Researcher: Our target is an LXG domain-containing protein from Listeria, possibly just one domain of it. The site is a long helical surface where aliphatic and aromatic side chains lie among charged ones. How does a minibinder cover the oily parts without stranding a charge away from water?

Target sequence: MPRIEIGEVRYFVEQFLRESKRLRDAMRDYRKAVAKLLVDDEIKGEFVDSAKSYYETVHYPIVDTTIECLSEADRILKKYVQDFESQVDDAF

Starting binder: MSKKKKEKFSKELFKKLSELVSDIIDFAKEVIEVGEKFAEVFSKKEKEEDIIKISEEYEKLKPKLEKLKEELKEIEEEVKKGS

Structure prediction before any mutation:
Amino acid sequence: MPRIEIGEVRYFVEQFLRESKRLRDAMRDYRKAVAKLLVDDEIKGEFVDSAKSYYETVHYPIVDTTIECLSEADRILKKYVQDFESQVDDAF
Amino acid sequence: MSKKKKEKFSKELFKKLSELVSDIIDFAKEVIEVGEKFAEVFSKKEKEEDIIKISEEYEKLKPKLEKLKEELKEIEEEVKKGS
């Protein structure tokens, strides 16, 4: 019979949620920074057009979907812990 | 006999869940690293060839991301079945 203490699970989930939020924020900041670079009037030409095209068609979808995956992982982990806590009547 | 709560927190299920979400963390770090390469290439105004190479790195990430999405759906069902 495995012995996983709820405190150990909660600690892992708390650490994951913190790291997940940090990474999502970092990716959102990166996405905003690149978007600002791509619309800067001082940066023009064929290179900028190509960079904008690749950002919008390749980088943007992957970044957004990765943020969604982190958010889904957060939700599933929270549900896992909440289900355990709601079913432990004598857990203090 | 009460196994209902131990089954939800079995070592096997938590191991699968923790490994998957850790893999997603590692993948997100890889996405950021490739994004930093893009920003560097763009800020140095490198050639179009360099942008294409970075885009190819992102394309290699796409199938791994889809696999992680599918694994998330599968493990969510396992978590639901434990209730």

Modeller: This one lays two helices along the site, with mostly hydrophobic side chains facing it. Every structure and binding effect we discuss is inferred by computation, not measured. Each candidate is built on the best design so far and compared with it. We call that the reference.

Researcher: Suppose the starting binder takes Tyr58Phe/Leu72Asp. Would that be an upgrade for binding?

Modeller: No, a large predicted downgrade. In the binder's second helix, Leu72 rests against target Cys69, Glu72, Ala73 and Ile76, which Asp hardly reaches. Phe58 keeps target His59 and Ile62 but loses Val58. I suspect the carboxylate, placed beside an oily patch and another acid, though this pair cannot prove it.

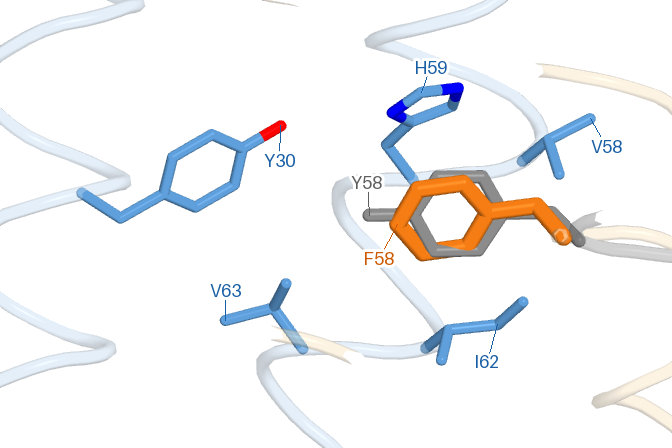
Tyr58Phe near target Val58, His59 and Ile62, with the old side chain grey, the new one orange and target residues blue. Dashes in these pictures mark polar contacts in a single prediction; the description keeps to bonds found in a majority of the models.

Researcher: Does Leu17Val/Ala28Val make it a weaker binder?

Modeller: Yes, much weaker in the prediction. Both sit in the first helix. Shortening binder Leu17 keeps target Leu77 but gives up Tyr80. Val28 meets target Leu23, Met27 and Leu70, which Ala only grazes. Neighbouring contacts also slip, so the added bulk may be wedging the helix away.

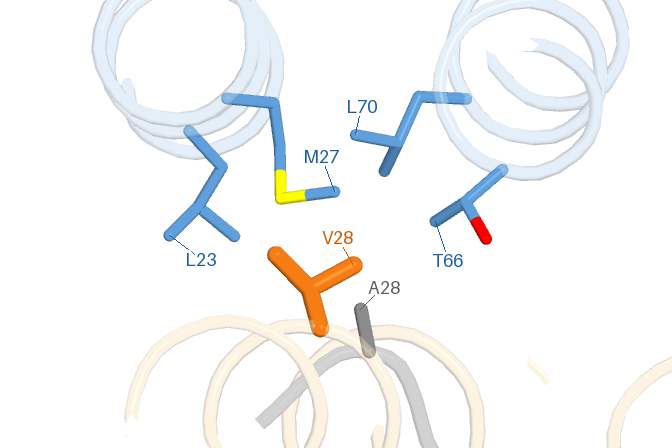
Ala28Val among target Leu23, Met27, Thr66 and Leu70.

Researcher: Where does Leu17Trp/Ser55Tyr land relative to the reference?

Modeller: Far below it, as modelled. Binder Trp17 reaches target Phe16 and Ala73 but loses Tyr80, while binder Val21 loses Ala73 and Leu77, suggesting crowding. Tyr55 stays against target Tyr54 and adds a backbone hydrogen bond. Either large ring could be responsible.

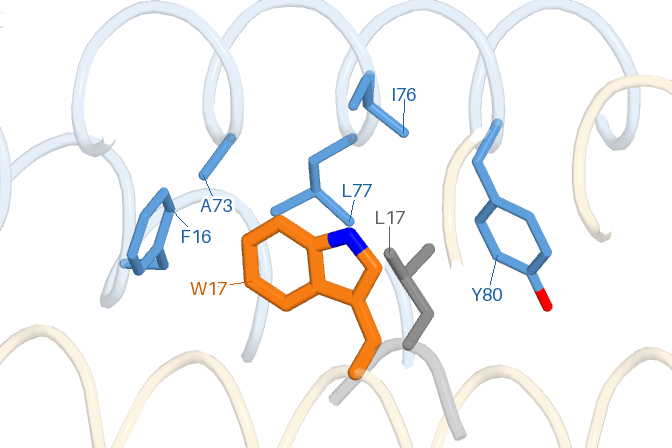
Leu17Trp with target Phe16, Ala73, Leu77 and Tyr80.

Researcher: Does Phe9Glu/Ser18Glu make the binder stickier?

Modeller: Yes, it is predicted to be stickier, and it becomes the reference. Binder Phe9 lies against target Tyr80 and Phe84, whereas Glu9 has no lasting partner. Binder Ser10 now hydrogen-bonds to Tyr80, and Glu18 touches target Phe12 as Ser did. Removing the ring may let this end of the helix settle differently, but neither replacement is isolated.

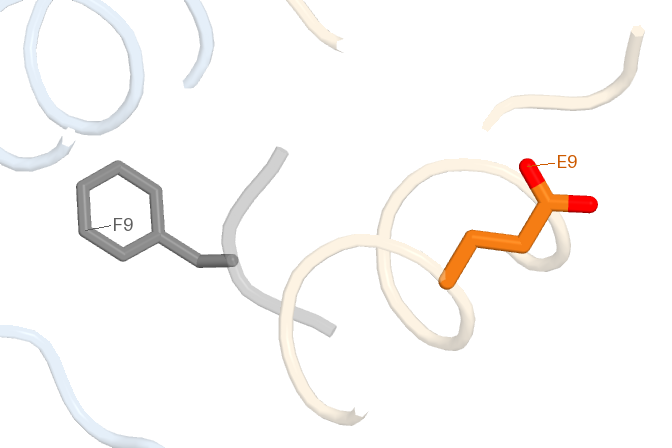
Phe9Glu, with the old binder laid onto the new pose and no target residue close enough to draw.

Researcher: Characterise the effect of Leu13Trp/Phe14Leu/Ala28Leu.

Modeller: Strongly unfavourable: predicted binding suffers, and no reliable pose emerges. In the reference, binder Leu13 touches target Tyr80, Phe14 fits against Val9, Phe12 and Tyr80, and Ala28 has little contact. Reshaping that aromatic cluster or enlarging position 28 could spoil the fit, but there are no trustworthy new contacts to consult.

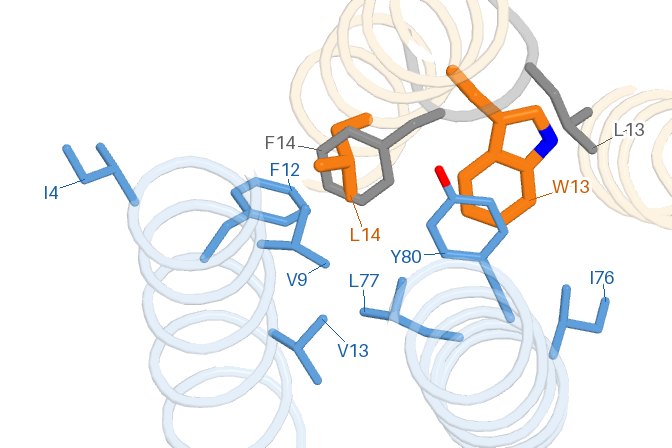
Leu13Trp and Phe14Leu near target Val9, Phe12 and Tyr80.

Researcher: How does Ala39Tyr/Phe42Val/Ile51Leu compare in affinity?

Modeller: It is predicted to outperform the reference, so we carry it forward. Near the binder's turn, Tyr39 covers target Ala33, Val34 and Leu37, where Ala makes little contact. Val42 keeps target Leu37 and Ala51 but releases Leu38, Phe47 and Val48. Leu51 retains target Phe47 and Ala51, trading Tyr54 for Ser50. The group may simply distribute hydrophobic bulk better.

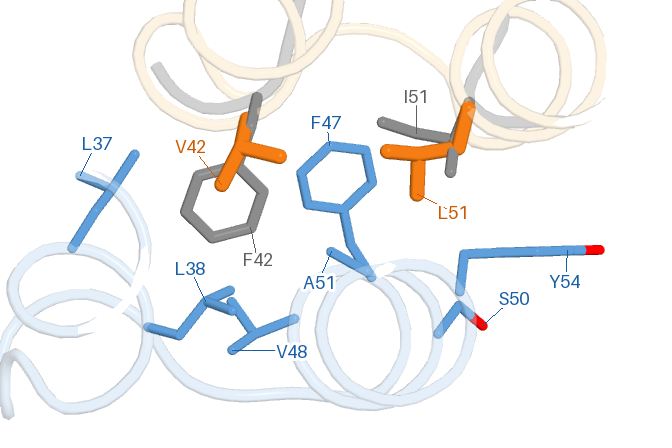
Phe42Val and Ile51Leu near target Leu37, Phe47, Ala51 and Tyr54.

Researcher: Would Ser10Ala/Lys45Gly be an upgrade?

Modeller: No, the prediction is more of a wash, so the reference stays. Binder Ala10 loses the side-chain hydrogen bond to target Tyr80 but keeps the backbone one. In the loop, Gly45 gives up lysine's bond to the target Glu42 backbone and its contact with Ile43. Neither side chain seems essential.

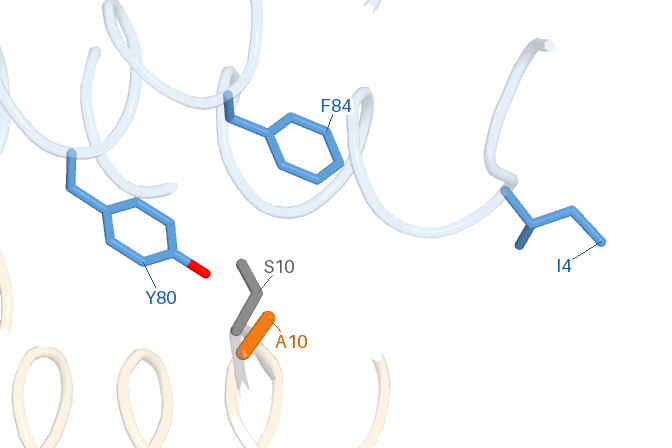
Ser10Ala near target Ile4, Tyr80 and Phe84.

Researcher: Does Glu7Met/Val21Glu/Leu51Arg weaken binding?

Modeller: Yes, modelled binding is weaker. Binder Met7 gains target Phe84 and Gln87. Glu21 keeps valine's neighbours, target Phe12, Phe16, Ala73 and Leu77, but these offer a carboxylate nothing for the water it sheds. Arg51 hydrogen-bonds to target Ser50 and loses Ala51. Charge at either hydrophobic position is a plausible cost.

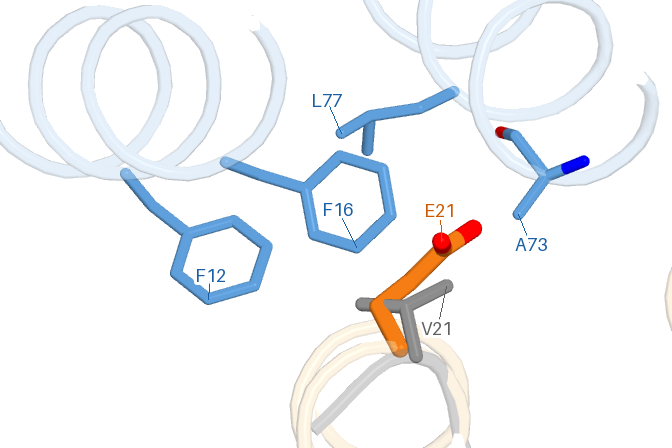
Val21Glu among target Phe12, Phe16, Ala73 and Leu77.

Researcher: Where does Ser55Gln/Glu76Asp land?

Modeller: On par with the reference, by prediction. Binder Gln55 still touches target Tyr54 but loses serine's hydrogen bond to His59. Asp76 gains a salt bridge to target Arg75 while remaining near the like-charged Glu72. These changes may cancel, or both may be minor.

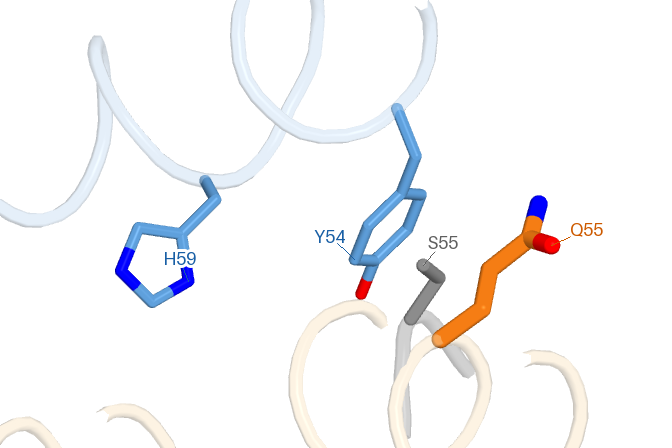
Ser55Gln beside target Tyr54 and His59.

Researcher: Is the binder stickier with Glu48Ile/Tyr58Phe?

Modeller: No, it is expected to be about equally sticky. Binder Ile48 exchanges a hydrogen bond to target Ser50 for contact with Glu46 and Phe47. Phe58 keeps target Val58, His59, Ile62 and Val63. The hydroxyl looks dispensable, which points further towards Leu72Asp in the first candidate.

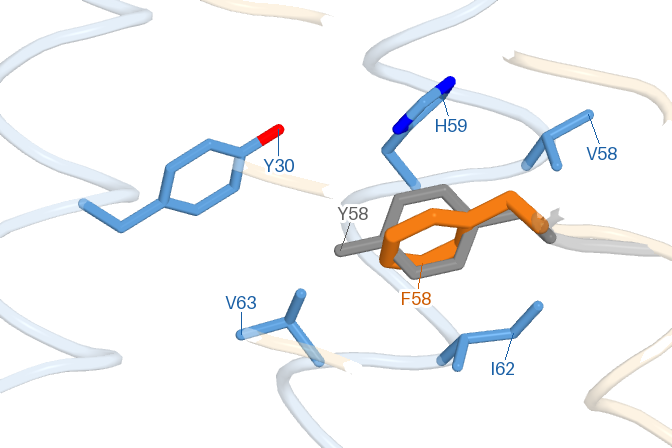
Tyr58Phe against target Val58, His59, Ile62 and Val63.

Researcher: What is the effect of Glu18Ser/Ala28Glu/Gly82Tyr?

Modeller: Unfavourable: computed binding suffers. Binder Ser18 still touches target Phe12, and Tyr82 keeps the backbone bond to target Gln87. Glu28 hydrogen-bonds to target Thr66 but brings charge against Met27 and Leu70. Val, Leu and Glu at binder position 28 all accompany losses, suggesting limited room, though undoing Glu18 could also matter.

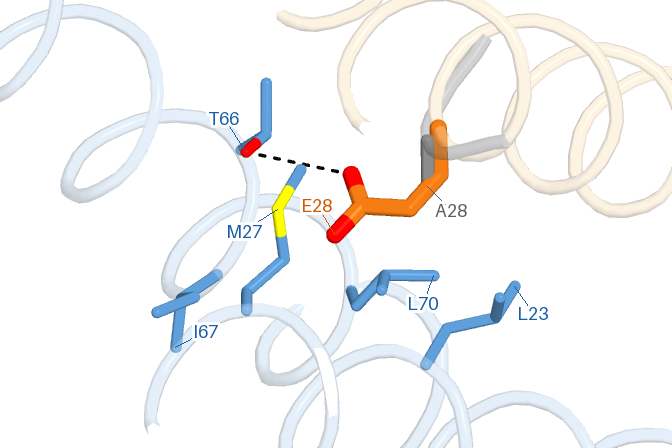
Ala28Glu among target Leu23, Met27, Thr66 and Leu70.

Researcher: How does Lys3Glu/Ile25Val/Glu46Asp compare with the reference?

Modeller: Its predicted affinity matches closely. Binder position 3 has no stable partner either way, and loop position 46 only brushes target Phe47. Val25 preserves isoleucine's contacts with target Phe16, Glu19 and Leu23, so the smaller branched side chain apparently suffices.

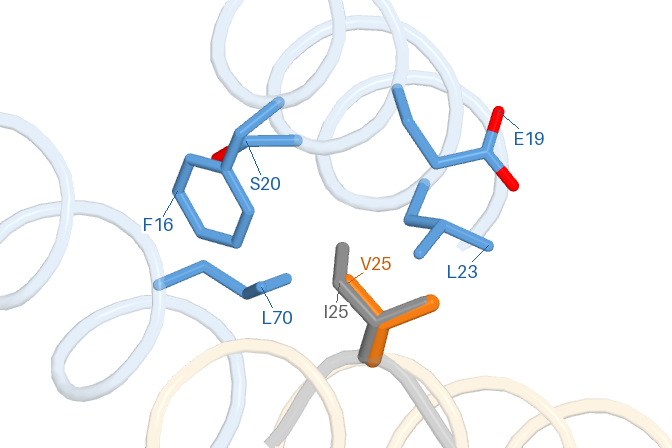
Ile25Val near target Phe16, Glu19 and Leu23.

Researcher: Suppose we swap in Glu7Ile/Tyr58Phe/Lys69Arg. Is that an upgrade?

Modeller: No, it is modelled as a wash. Binder Ile7, like Glu, finds no regular partner. Phe58 loses target Val58 but holds His59, Ile62 and Val63. Arg69 keeps target Thr65 and releases Cys69. Both conservative replacements preserve the basic chemistry, which probably explains the tolerance.

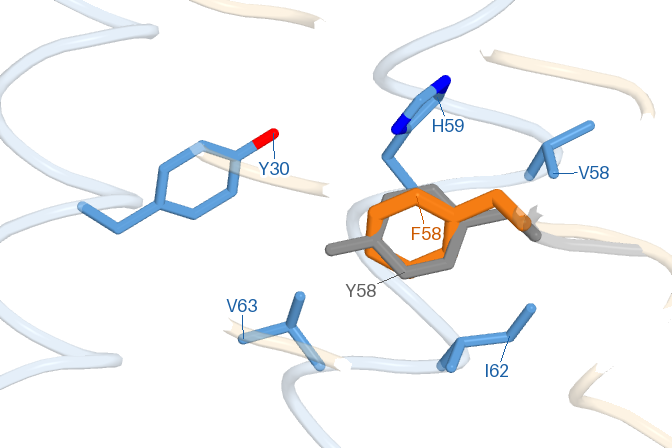
Tyr58Phe with target Val58, His59, Ile62 and Val63.

Researcher: Does Lys11Arg/Ala28Ser/Ser83Gly give a weaker binder?

Modeller: No, predicted binding is essentially unchanged. Binder Arg11 picks up target Ile4, while terminal Gly83 largely lets go of target Asp83. Ser28, like Ala, only skims target Leu23, Met27, Thr66 and Leu70. That fits the idea that this position needs to stay small.

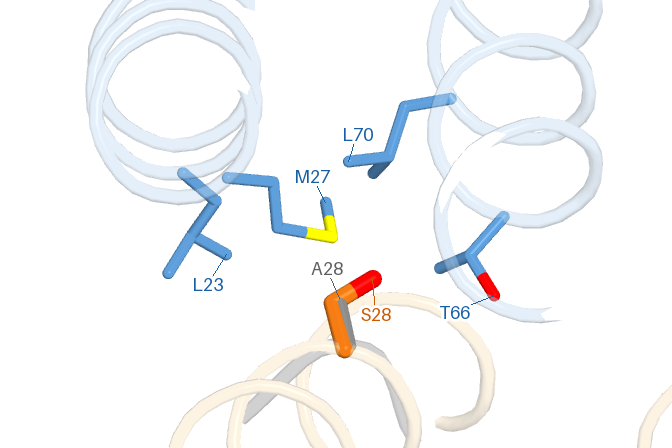
Ala28Ser facing target Leu23, Met27, Thr66 and Leu70.

Researcher: Where does Ile25Val/Glu59Asp fall?

Modeller: Level with the reference in the model. Binder Val25 again keeps target Phe16, Glu19 and Leu23. The shorter Asp59 draws back from target Val58, suggesting that glutamate's contact there contributes little.

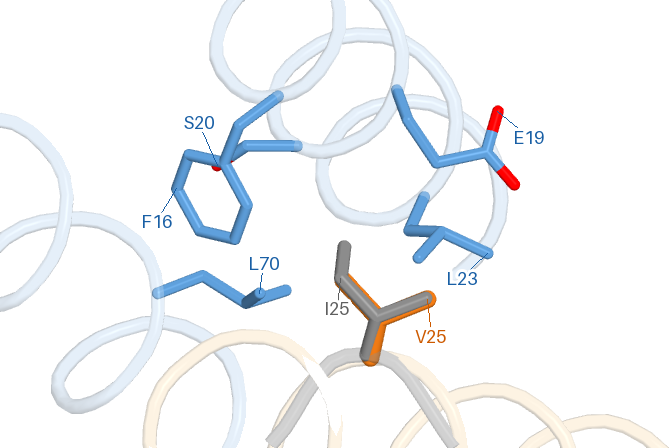
Ile25Val beside target Phe16, Glu19 and Leu23.

Researcher: Does Lys11His/Lys29Glu make it stickier?

Modeller: No, about equally sticky, as computed. Binder His11 gains target Arg3 and Ile4. Reversing binder position 29 turns a salt bridge with target Glu19 into a like-charge approach, but creates a bridge to Arg22 and keeps Leu23. With both charges nearby, the target seems to accommodate either sign.

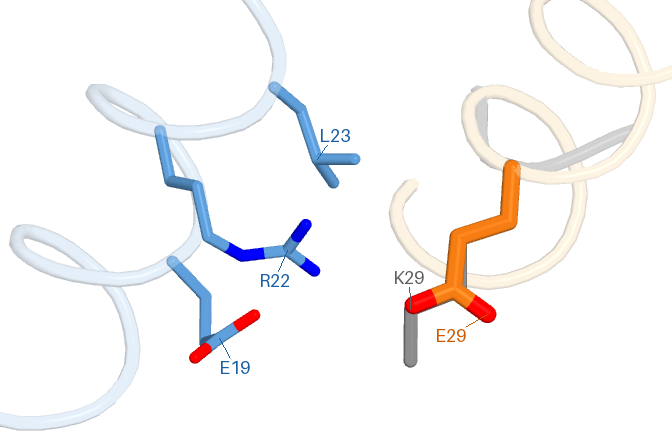
Lys29Glu with target Glu19, Arg22 and Leu23.

Researcher: Characterise the effect of Lys47Arg/Lys80Leu.

Modeller: Neutral: expected binding is about the same. Before and after, binder position 47 scarcely meets target Phe47, and position 80 scarcely meets target Lys79. A leucine at this fringe presumably has little surface to bury.

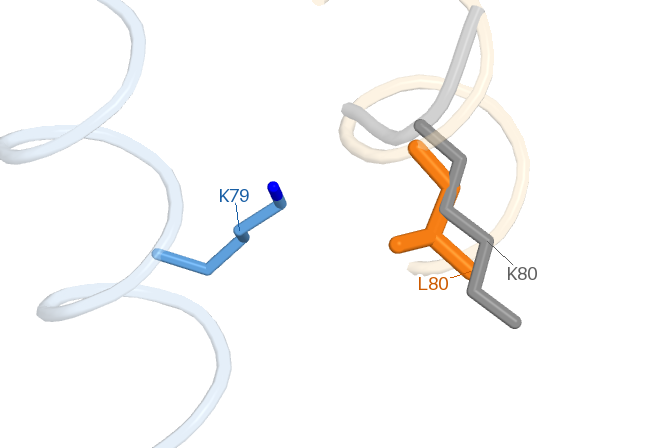
Lys80Leu near target Lys79.

Researcher: How does Glu7Ile/Ile32Leu/Glu48Ile compare in affinity?

Modeller: It closely matches the reference in the prediction. Binder Ile7 just brushes target Phe84. Leu32 keeps target Met27 and shifts from Leu23 to Ala26, while Ile48 again trades target Ser50 for Glu46 and Phe47. The contacts move around without evident profit.

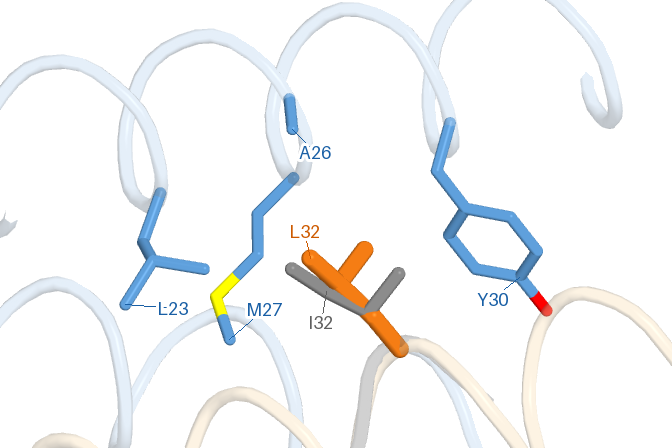
Ile32Leu near target Leu23, Ala26 and Met27.

Researcher: Would Ile32Tyr/Ser55Asn/Val79Tyr be an upgrade?

Modeller: No, a predicted wash. Binder Tyr32 keeps target Met27 and exchanges Leu23 for Ala26. Asn55 preserves serine's contact with target Tyr54 and bond to His59. Tyr79 adds a hydrogen bond to target Asp83, but binder Leu13 and Leu17 lose target Tyr80, perhaps offsetting it.

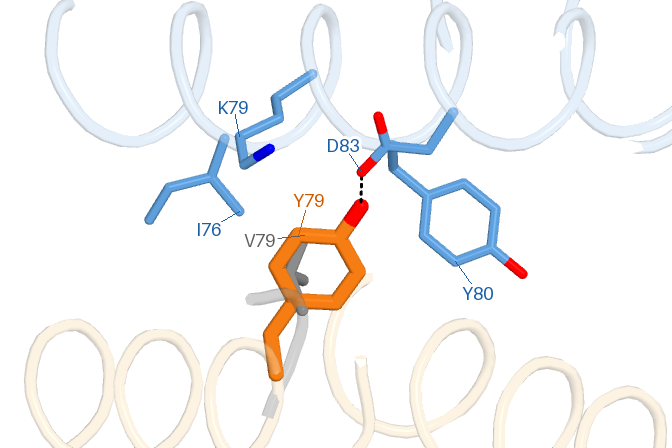
Val79Tyr with target Lys79, Tyr80 and Asp83.

Researcher: Which design is best overall?

Modeller: The one carrying Phe9Glu/Ser18Glu and Ala39Tyr/Phe42Val/Ile51Leu. It is predicted to bind better than the start, with a confidently modelled interface.

Final binder: MSKKKKEKESKELFKKLEELVSDIIDFAKEVIEVGEKFYEVVSKKEKEEDLIKISEEYEKLKPKLEKLKEELKEIEEEVKKGS

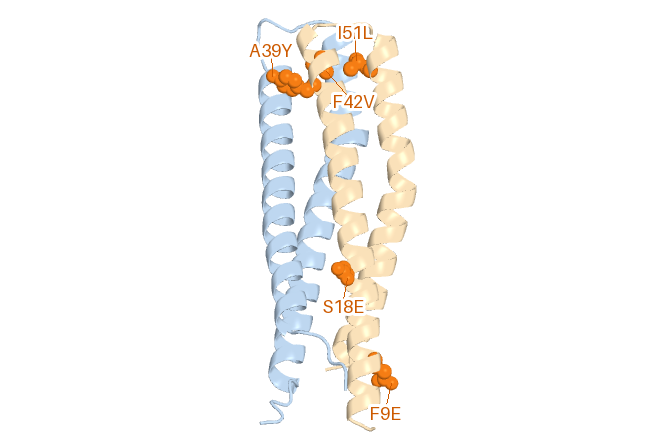
The whole final complex, with the target pale blue, the binder pale orange and side chains that differ from the start as orange spheres.

Researcher: So what does this target want from a binder?

Modeller: The predictions favour a long, closely fitted hydrophobic face, though grouped replacements leave individual assignments tentative. At one end, binder Leu13, Phe14, Leu17 and Val21 cover the target patch around Phe12, Phe16, Leu77 and Tyr80. In the middle, they favour Ile or Val at binder position 25, a small Ala or Ser at 28, Tyr or Phe at 58 against target His59 and Ile62, and Leu at 72 over target Cys69 and Ala73. Near the turn, binder Tyr39, Val42 and Leu51 together suit the surface around target Leu37, Phe47 and Ala51.

The binder's polar rim is more forgiving. Glu9 and Glu18 are favoured as a pair, position 29 takes either charge, and 55 accepts Ser, Asn or Gln. Extra salt bridges and hydrogen bonds along the edge bring no clear predicted gain. The patterns to avoid are charge at binder positions 21, 51 or 72, bulk at 28, and resizing the side chains at 13, 14 and 17.